The target is a DUF7793 domain-containing protein from Actinomycetes.

Target sequence: MATADKGYRVSWDERAGVARTDWQPGAHCDLALAKAIDEEIHALGRGRVLSLVDLRDGVQIDRDAREYFIDQNPHYRAVALVADNAPARMLANFFLGLKRGENPVRMFGSEADAIAWLQAQP

Starting nanobody, numbered sequentially along the chain: QVQLVESGGGLVQAGGSLRLSCVVSGSTPDLVMVGWYRQAPGKQRELVAAIATTGFTDYVDSVKGRFTISKDNAKKTVYLQMNSLKPEDTADYFCNLQDLLNPKHQVWGQGTQVTVSS

Predicted structure:
């Protein structure tokens, strides 16, 4: 049953050694979906991951999903947020200002710069 | 519902200044971007400057150092101070409000014309 059109995709980029979270345009992230993303990251079986999150196409985020992301970062060694437009950059900046985890999180204007930075993390 | 009313456009000589105002009425989401966009004849509408609820600002390179976006929360107004105006700044200027956590939720103003003469 479950439709493949969830509005997001979690995948493993073997060449770069990073986990990717990509959104479909118009995606809606409620709390259940935020938890599902977290479970999919864990299910990759790679321990704590270097993660690339693409914010370029925008995403609707419910209030409780926002709270979940701010508080929950157990599966990441480092996170790169790709944001190449003003709305995406402002959203990324908002999350960076509220982040409470120890893992490094940083915003980039290009996917290439993001991957290079992730690959340099310990 | 949110409504945006722009004002402050007009005709000005090159090197001059104008201040655009965008008055925001109605109930706004907690995290928004208010942006000034412009569209010259035959060109695509482009972001000029934006300010988020957080105070974070963003500018297109061609206006950096010349334009300043600011807000007055008491007046629910976003300003675009345009200094050292050039003929290439001639355009219709539009105010836009976007919910950053629900990006399909946007509102546009009607626009205000800025004409910069040499």
């Amino acid at each position: 049953m479950a439709t493949a059109d969830k509005g997001y995709r979690v995948s493993w980029d073997e060449r770069a050694g990073v986990a990717r979270t990509d959104w479909q345009p118009g995606a809606h992230c409620d709390l259940a979906l935020a938890k599902a993303i977290d479970e999919e990251i864990h299910a990759l079986g790679r321990g704590r991951v270097l993660s690339l999150v693409d914010l370029r196409d925008g995403v609707q985020i419910d209030r409780d999903a926002r709270e979940y992301f701010i508080d929950q970062n157990p599966h990441y060694r480092a996170v790169a947020l790709v944001a190449d437009n003003a709305p995406a950059r402002m959203l990324a900046n908002f999350f960076l200002g509220l982040k409470r985890g120890e893992n490094p999180v940083r915003m980039f204007g290009s996917e290439a710069d993001a991957i290079a930075w992730l690959q340099a993390q310990p | 519902q949110v409504q945006l009313v722009e004002s402050g456009g007009g005709l000005v000589q090159a090197g001059g200044s104008l201040r655009l105002s965008c008055v925001v009425s109605g109930s706004t989401p907690d995290l928004v971007m208010v942006g000034w966009y412009r569209q010259a004849p035959g060109k695509q509408r482009e972001l000029v400057a934006a300010i988020a609820t957080t105070g974070f600002t963003d500018y297109v390179d061609s206006v950096k150092g010349r334009f300043t976006i600011s807000k007055d929360n008491a007046k629910k107004t976003v300003y675009l101070q345009m200094n050292s105006l050039k003929p290439e700044d001639t355009a219709d200027y539009f105010c836009n409000l976007q919910d950053l956590l629900n990006p399909k939720h946007q509102v546009w103003g009607q626009g205000t014309q800025v004409t910069v003469s040499s």

Every structure and binding outcome described here was computed, not measured.

The first step made the swap Leu31Gln in the nanobody's CDR1, and predicted binding was sharply reduced. Leu31 had rested against Phe94, on a target helix, and the variant could not be placed with confidence. A polar amide may have weakened that hydrophobic contact in this setting.

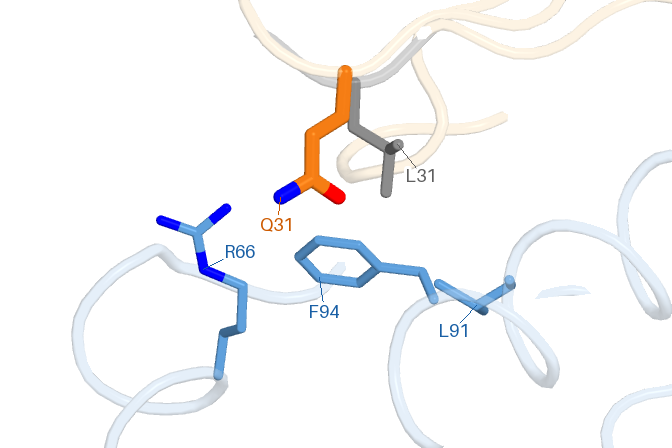
Leu31Gln near target Arg66, Leu91 and Phe94, with the old side chain gray, the new one orange and target residues blue. Throughout, dashed lines are the polar contacts of just the one model drawn; the description keeps to bonds found in a majority of the models.

With Phe56Ser + Leu101Phe, the nanobody was predicted to bind much worse. Phe56 in CDR2 had covered the target's Met90 and Asn93, while Leu101 in CDR3 touched target Ile61 and Arg66 and made a backbone-to-backbone hydrogen bond with Ile61. One side chain shrank as the other grew, and no reliable complex emerged to separate their effects.

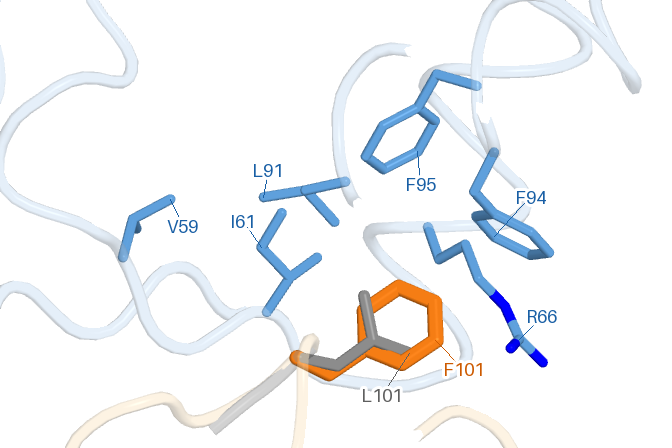
Leu101Phe with target Ile61, Arg66, Leu91 and Phe94.

Asp30Tyr + Asp58Glu improved predicted binding and became the working design. In CDR1, position 30 traded a salt bridge with the target's Arg63 for ring packing against its Phe94. In CDR2, the longer Glu58 kept the contact with target Ala86 and the salt bridge to Arg89, and also lay against Arg89 and Met90, although the binder's Phe56 lost Met90. Either swap could have supplied the gain.

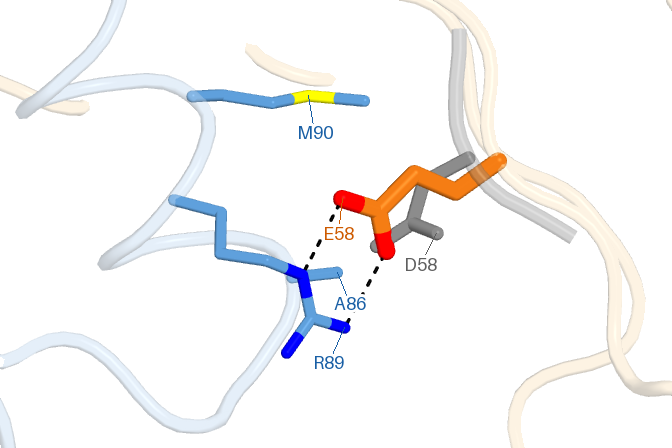
Asp58Glu beside target Ala86, Arg89 and Met90.

Next came Tyr30Gly + Leu100Arg, and predicted binding fell steeply. Glycine removed the ring that had met target Phe94, and arginine put a charge where CDR3's Leu100 had sat against the target's nonpolar Pro87 and Met90. Both plausibly cost hydrophobic contact, but the model gave no dependable pose.

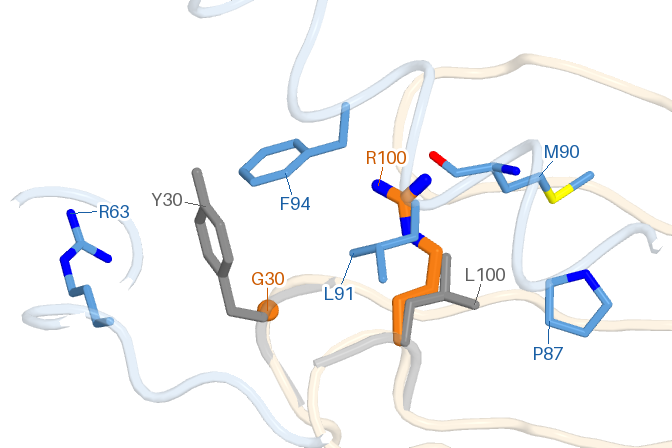
Tyr30Gly + Leu100Arg with target Arg63, Pro87, Met90 and Phe94.

Ala52Ile, in CDR2, was predicted to bind far worse. The alanine's methyl group had lain directly against target Met90, and with isoleucine the docking became uncertain. There was probably no room for a larger, branched side chain.

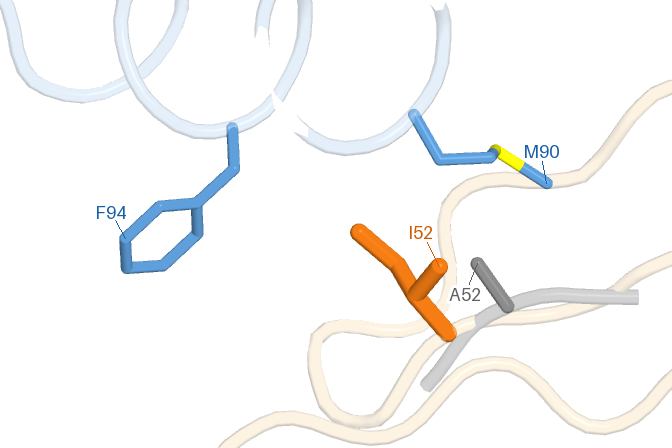
Ala52Ile next to target Met90 and Phe94.

The CDR3 pair Leu100Phe + Leu101Tyr also greatly reduced predicted binding. In the working design, Leu100 touched target Pro87 and Met90, and Leu101 held the backbone hydrogen bond to target Ile61. No convincing pose was found. Two adjacent rings may have crowded the loop, or the tyrosine hydroxyl may have lacked a partner.

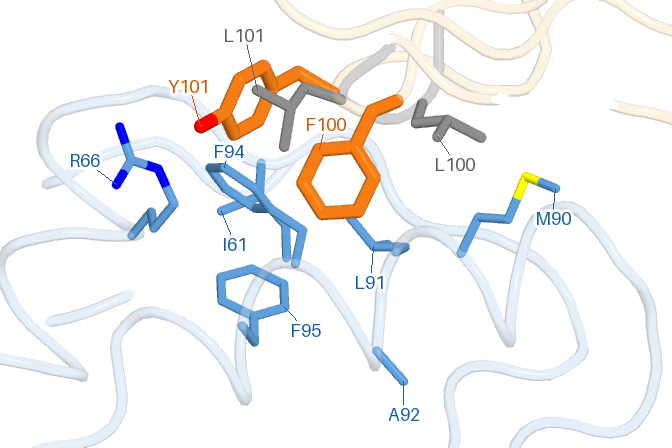
Leu100Phe + Leu101Tyr among target Ile61, Arg66, Met90, Leu91 and Phe94.

For Phe56Asn + Glu58Asp, predicted binding was much reduced. The binder's Phe56 had leaned on target Asn93, and Glu58 had spanned target Ala86, Arg89 and Met90. The variant had no settled placement. Since aspartate had already bridged to Arg89 in the starting design, the lost ring seemed the likelier cause, though it was not tested alone.

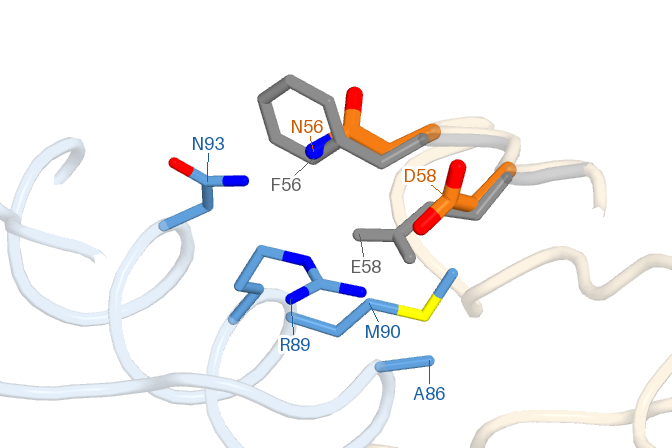
Phe56Asn + Glu58Asp facing target Ala86, Arg89, Met90 and Asn93.

Thr57Ala + Asn102Gln gave a design predicted to bind far worse, with no trustworthy pose. Thr57 in CDR2 had only grazed target Met90, while Asn102 in CDR3 lay against Gln60 on a target strand. These contacts did not explain so large a loss from such modest swaps.

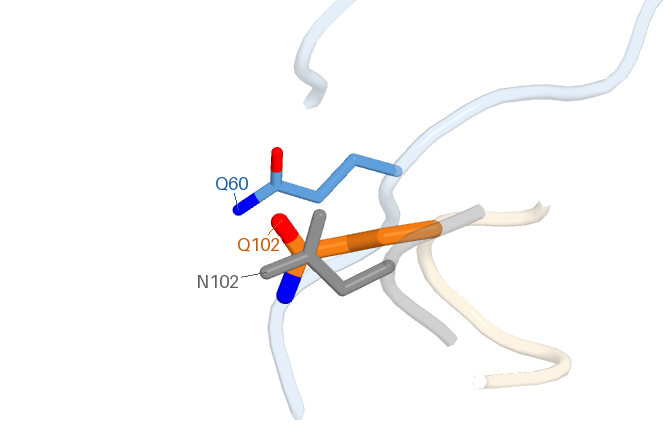
Asn102Gln beside target Gln60.

After Phe56Leu + Asn102Leu, predicted binding again dropped heavily. Leucine replaced a flat ring beside target Asn93 and a polar amide beside target Gln60, and the complex could not be modelled reliably. Shape or polarity may have mattered at these polar neighbours, but neither swap could be singled out.

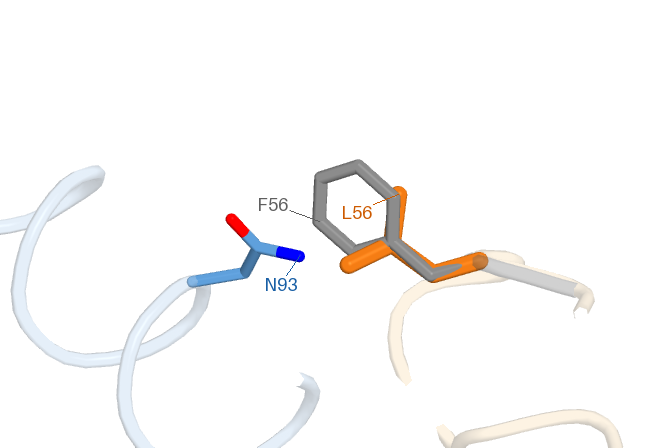
Phe56Leu beside target Asn93.

Ile51Pro severely reduced predicted binding. This CDR2 isoleucine had hardly reached target Met90, so the loss of a defined pose was probably indirect. Proline lacks a backbone NH and could have distorted the strand supporting the binder's Ala52.

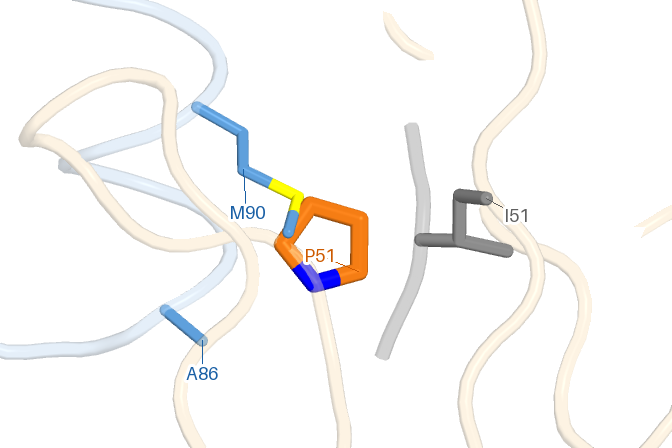
Ile51Pro near target Ala86 and Met90.

Its neighbour was changed next, Ala50Val, and the result was predicted to bind much worse. Ala50 had just brushed target Met90, and the valine variant found no clear docking position. As at position 52, extra bulk near that methionine seemed poorly tolerated.

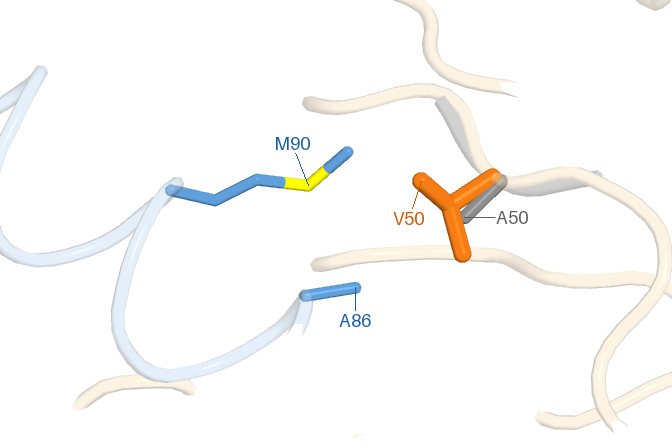
Ala50Val near target Ala86 and Met90.

Leu31Thr + Thr57Lys left predicted binding far lower. Threonine offered less nonpolar surface to target Phe94 than leucine had, and lysine added a long, charged side chain at a position only marginally touching target Met90. With the pose uncertain, either could have been responsible.

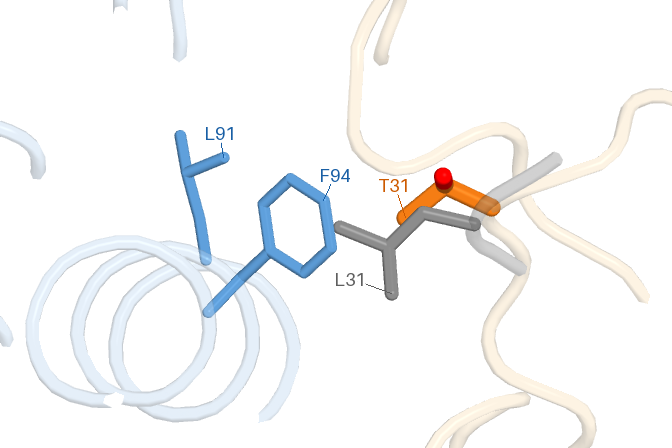
Leu31Thr with target Leu91 and Phe94.

The step to Leu31Val + Leu101Arg brought a large reduction in predicted binding and no credible complex. Valine shortened the side chain that had met target Phe94. Arginine could in principle keep the backbone bond to target Ile61, but its charge may have been repelled by the target's nearby Arg66.

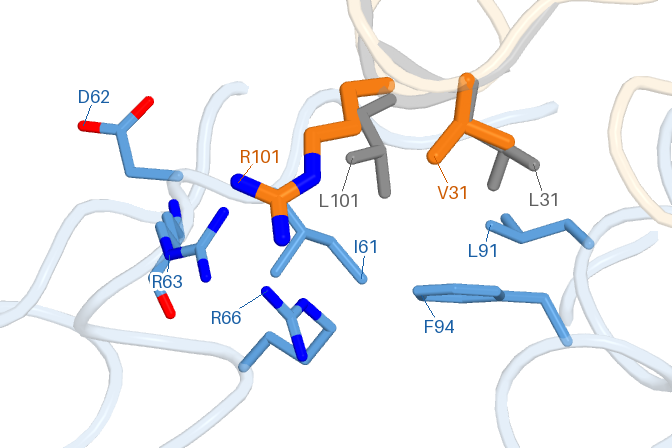
Leu31Val + Leu101Arg with target Ile61, Arg63, Arg66 and Phe94.

With Phe56Asn + His105Asn, the design was predicted to bind far worse and could not be docked convincingly. His105 in CDR3 had made no consistent target contact, so suspicion fell again on replacing the ring beside target Asn93. An effect on the shape of CDR3 remained possible.

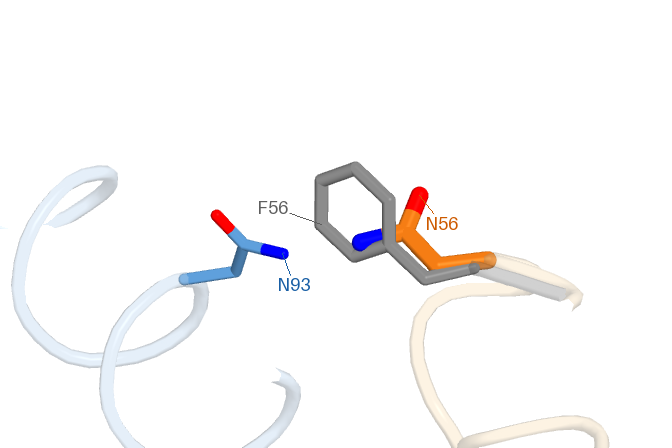
Phe56Asn next to target Asn93.

Predicted binding was improved by Leu31Gln + Leu101Phe, which became the working design. Gln31 still lay against target Phe94. Phe101 kept the backbone bond to target Ile61 and set its ring against Arg66, Leu91 and Phe94, a site suited to an aromatic group. The binder's Phe56 regained target Met90, and Leu100 reached target Leu91.

Both swaps had appeared in earlier losses, Leu31Gln on its own, so context evidently mattered. The new ring may have covered Phe94 well enough to make leucine unnecessary at 31, but neither swap was tested singly on this background.

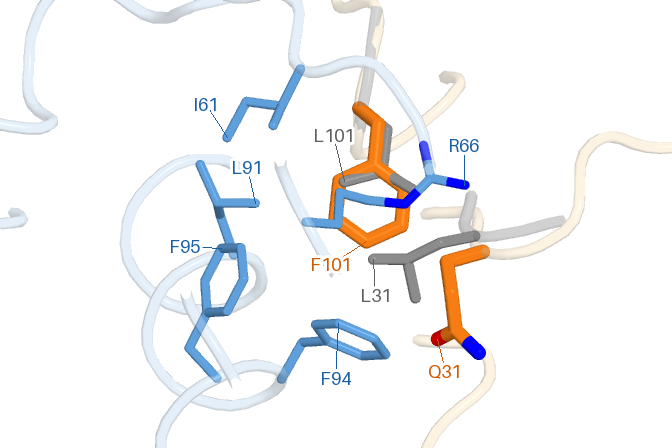
Leu31Gln + Leu101Phe with target Ile61, Arg66, Leu91 and Phe94.

Thr54Ile + Phe101Pro was predicted to bind much worse, with no secure pose. Thr54 in CDR2 had lightly touched target Asn93, and isoleucine removed its hydroxyl. Proline at 101 discarded the ring contacts with target Arg66, Leu91 and Phe94 and may have disrupted the backbone bond to Ile61, making it the stronger suspect.

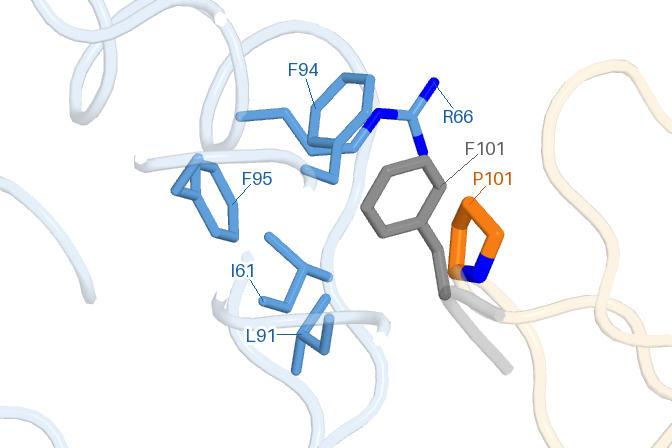
Phe101Pro with target Ile61, Arg66, Leu91 and Phe94.

The single swap Glu58Asp improved predicted binding and was carried into the working design. Aspartate kept the target Ala86 contact and the Arg89 salt bridge but no longer lay along the arginine, which the binder's Phe56 now touched. The shorter acid may have made room for that ring while preserving the charge pair.

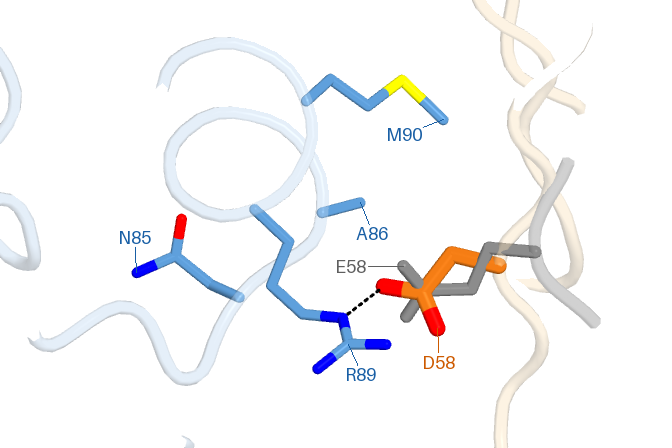
Glu58Asp with target Ala86, Arg89 and Met90.

Tyr30Asp + Phe56Ser left predicted binding essentially unchanged, and the working design was retained. Asp30 gave up target Phe94 for salt bridges to Arg63 and Arg66. Ser56 only skimmed target Met90 and Asn93, where phenylalanine had covered both and Arg89, while the binder's Phe101 added contacts with target Ile61 and Phe95. These gains may have offset the lost packing, and the ring at 56 was evidently not always essential.

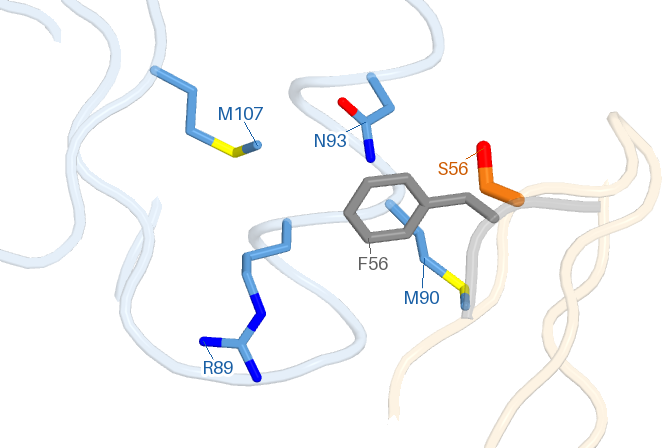
Phe56Ser with target Arg89, Met90 and Asn93.

The best design overall differed from the start by Asp30Tyr + Leu31Gln + Leu101Phe. It was predicted to bind far better, with a confidently modelled interface.

Final sequence: QVQLVESGGGLVQAGGSLRLSCVVSGSTPYQVMVGWYRQAPGKQRELVAAIATTGFTDYVDSVKGRFTISKDNAKKTVYLQMNSLKPEDTADYFCNLQDLFNPKHQVWGQGTQVTVSS

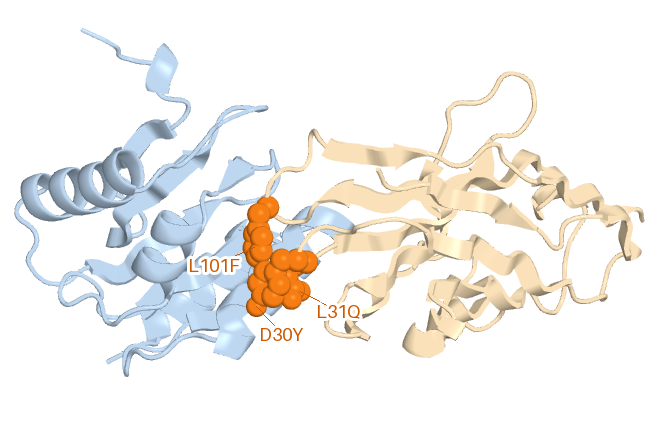
The final complex, with the target pale blue, the nanobody pale orange and side chains that differ from the start as orange spheres.

The predictions favor a binder that covers the target's helical surface from Ala86 to Phe94 while CDR3 meets the neighbouring strand. On the helix, nonpolar Met33 lay over Ala86, Pro87 and Met90, Leu100 over Met90 and Leu91, and Tyr30 and Gln31 against Phe94. Phenylalanine suited binder position 101, combining packing on target Arg66, Leu91 and Phe94 with the backbone bond to Ile61. The binder's Asn102 and Pro103 met target Gln60, with Pro103 also touching Val59.

In CDR2, the predictions favor small alanines at 50 and 52 beside target Met90, a Thr54 hydrogen bond to target Asn93, and a short acid at 58 for target Arg89. They favor phenylalanine at 56 with tyrosine at 30, although serine with aspartate did about as well.

The clearest things to avoid were added bulk at 50 or 52 and proline at 51. Arginine at 100 or 101, proline at 101 and replacements for Asn102 also accompanied large predicted losses, though only in pairs. Gln31 and Phe101 were favored together, and neither should be assumed to help alone.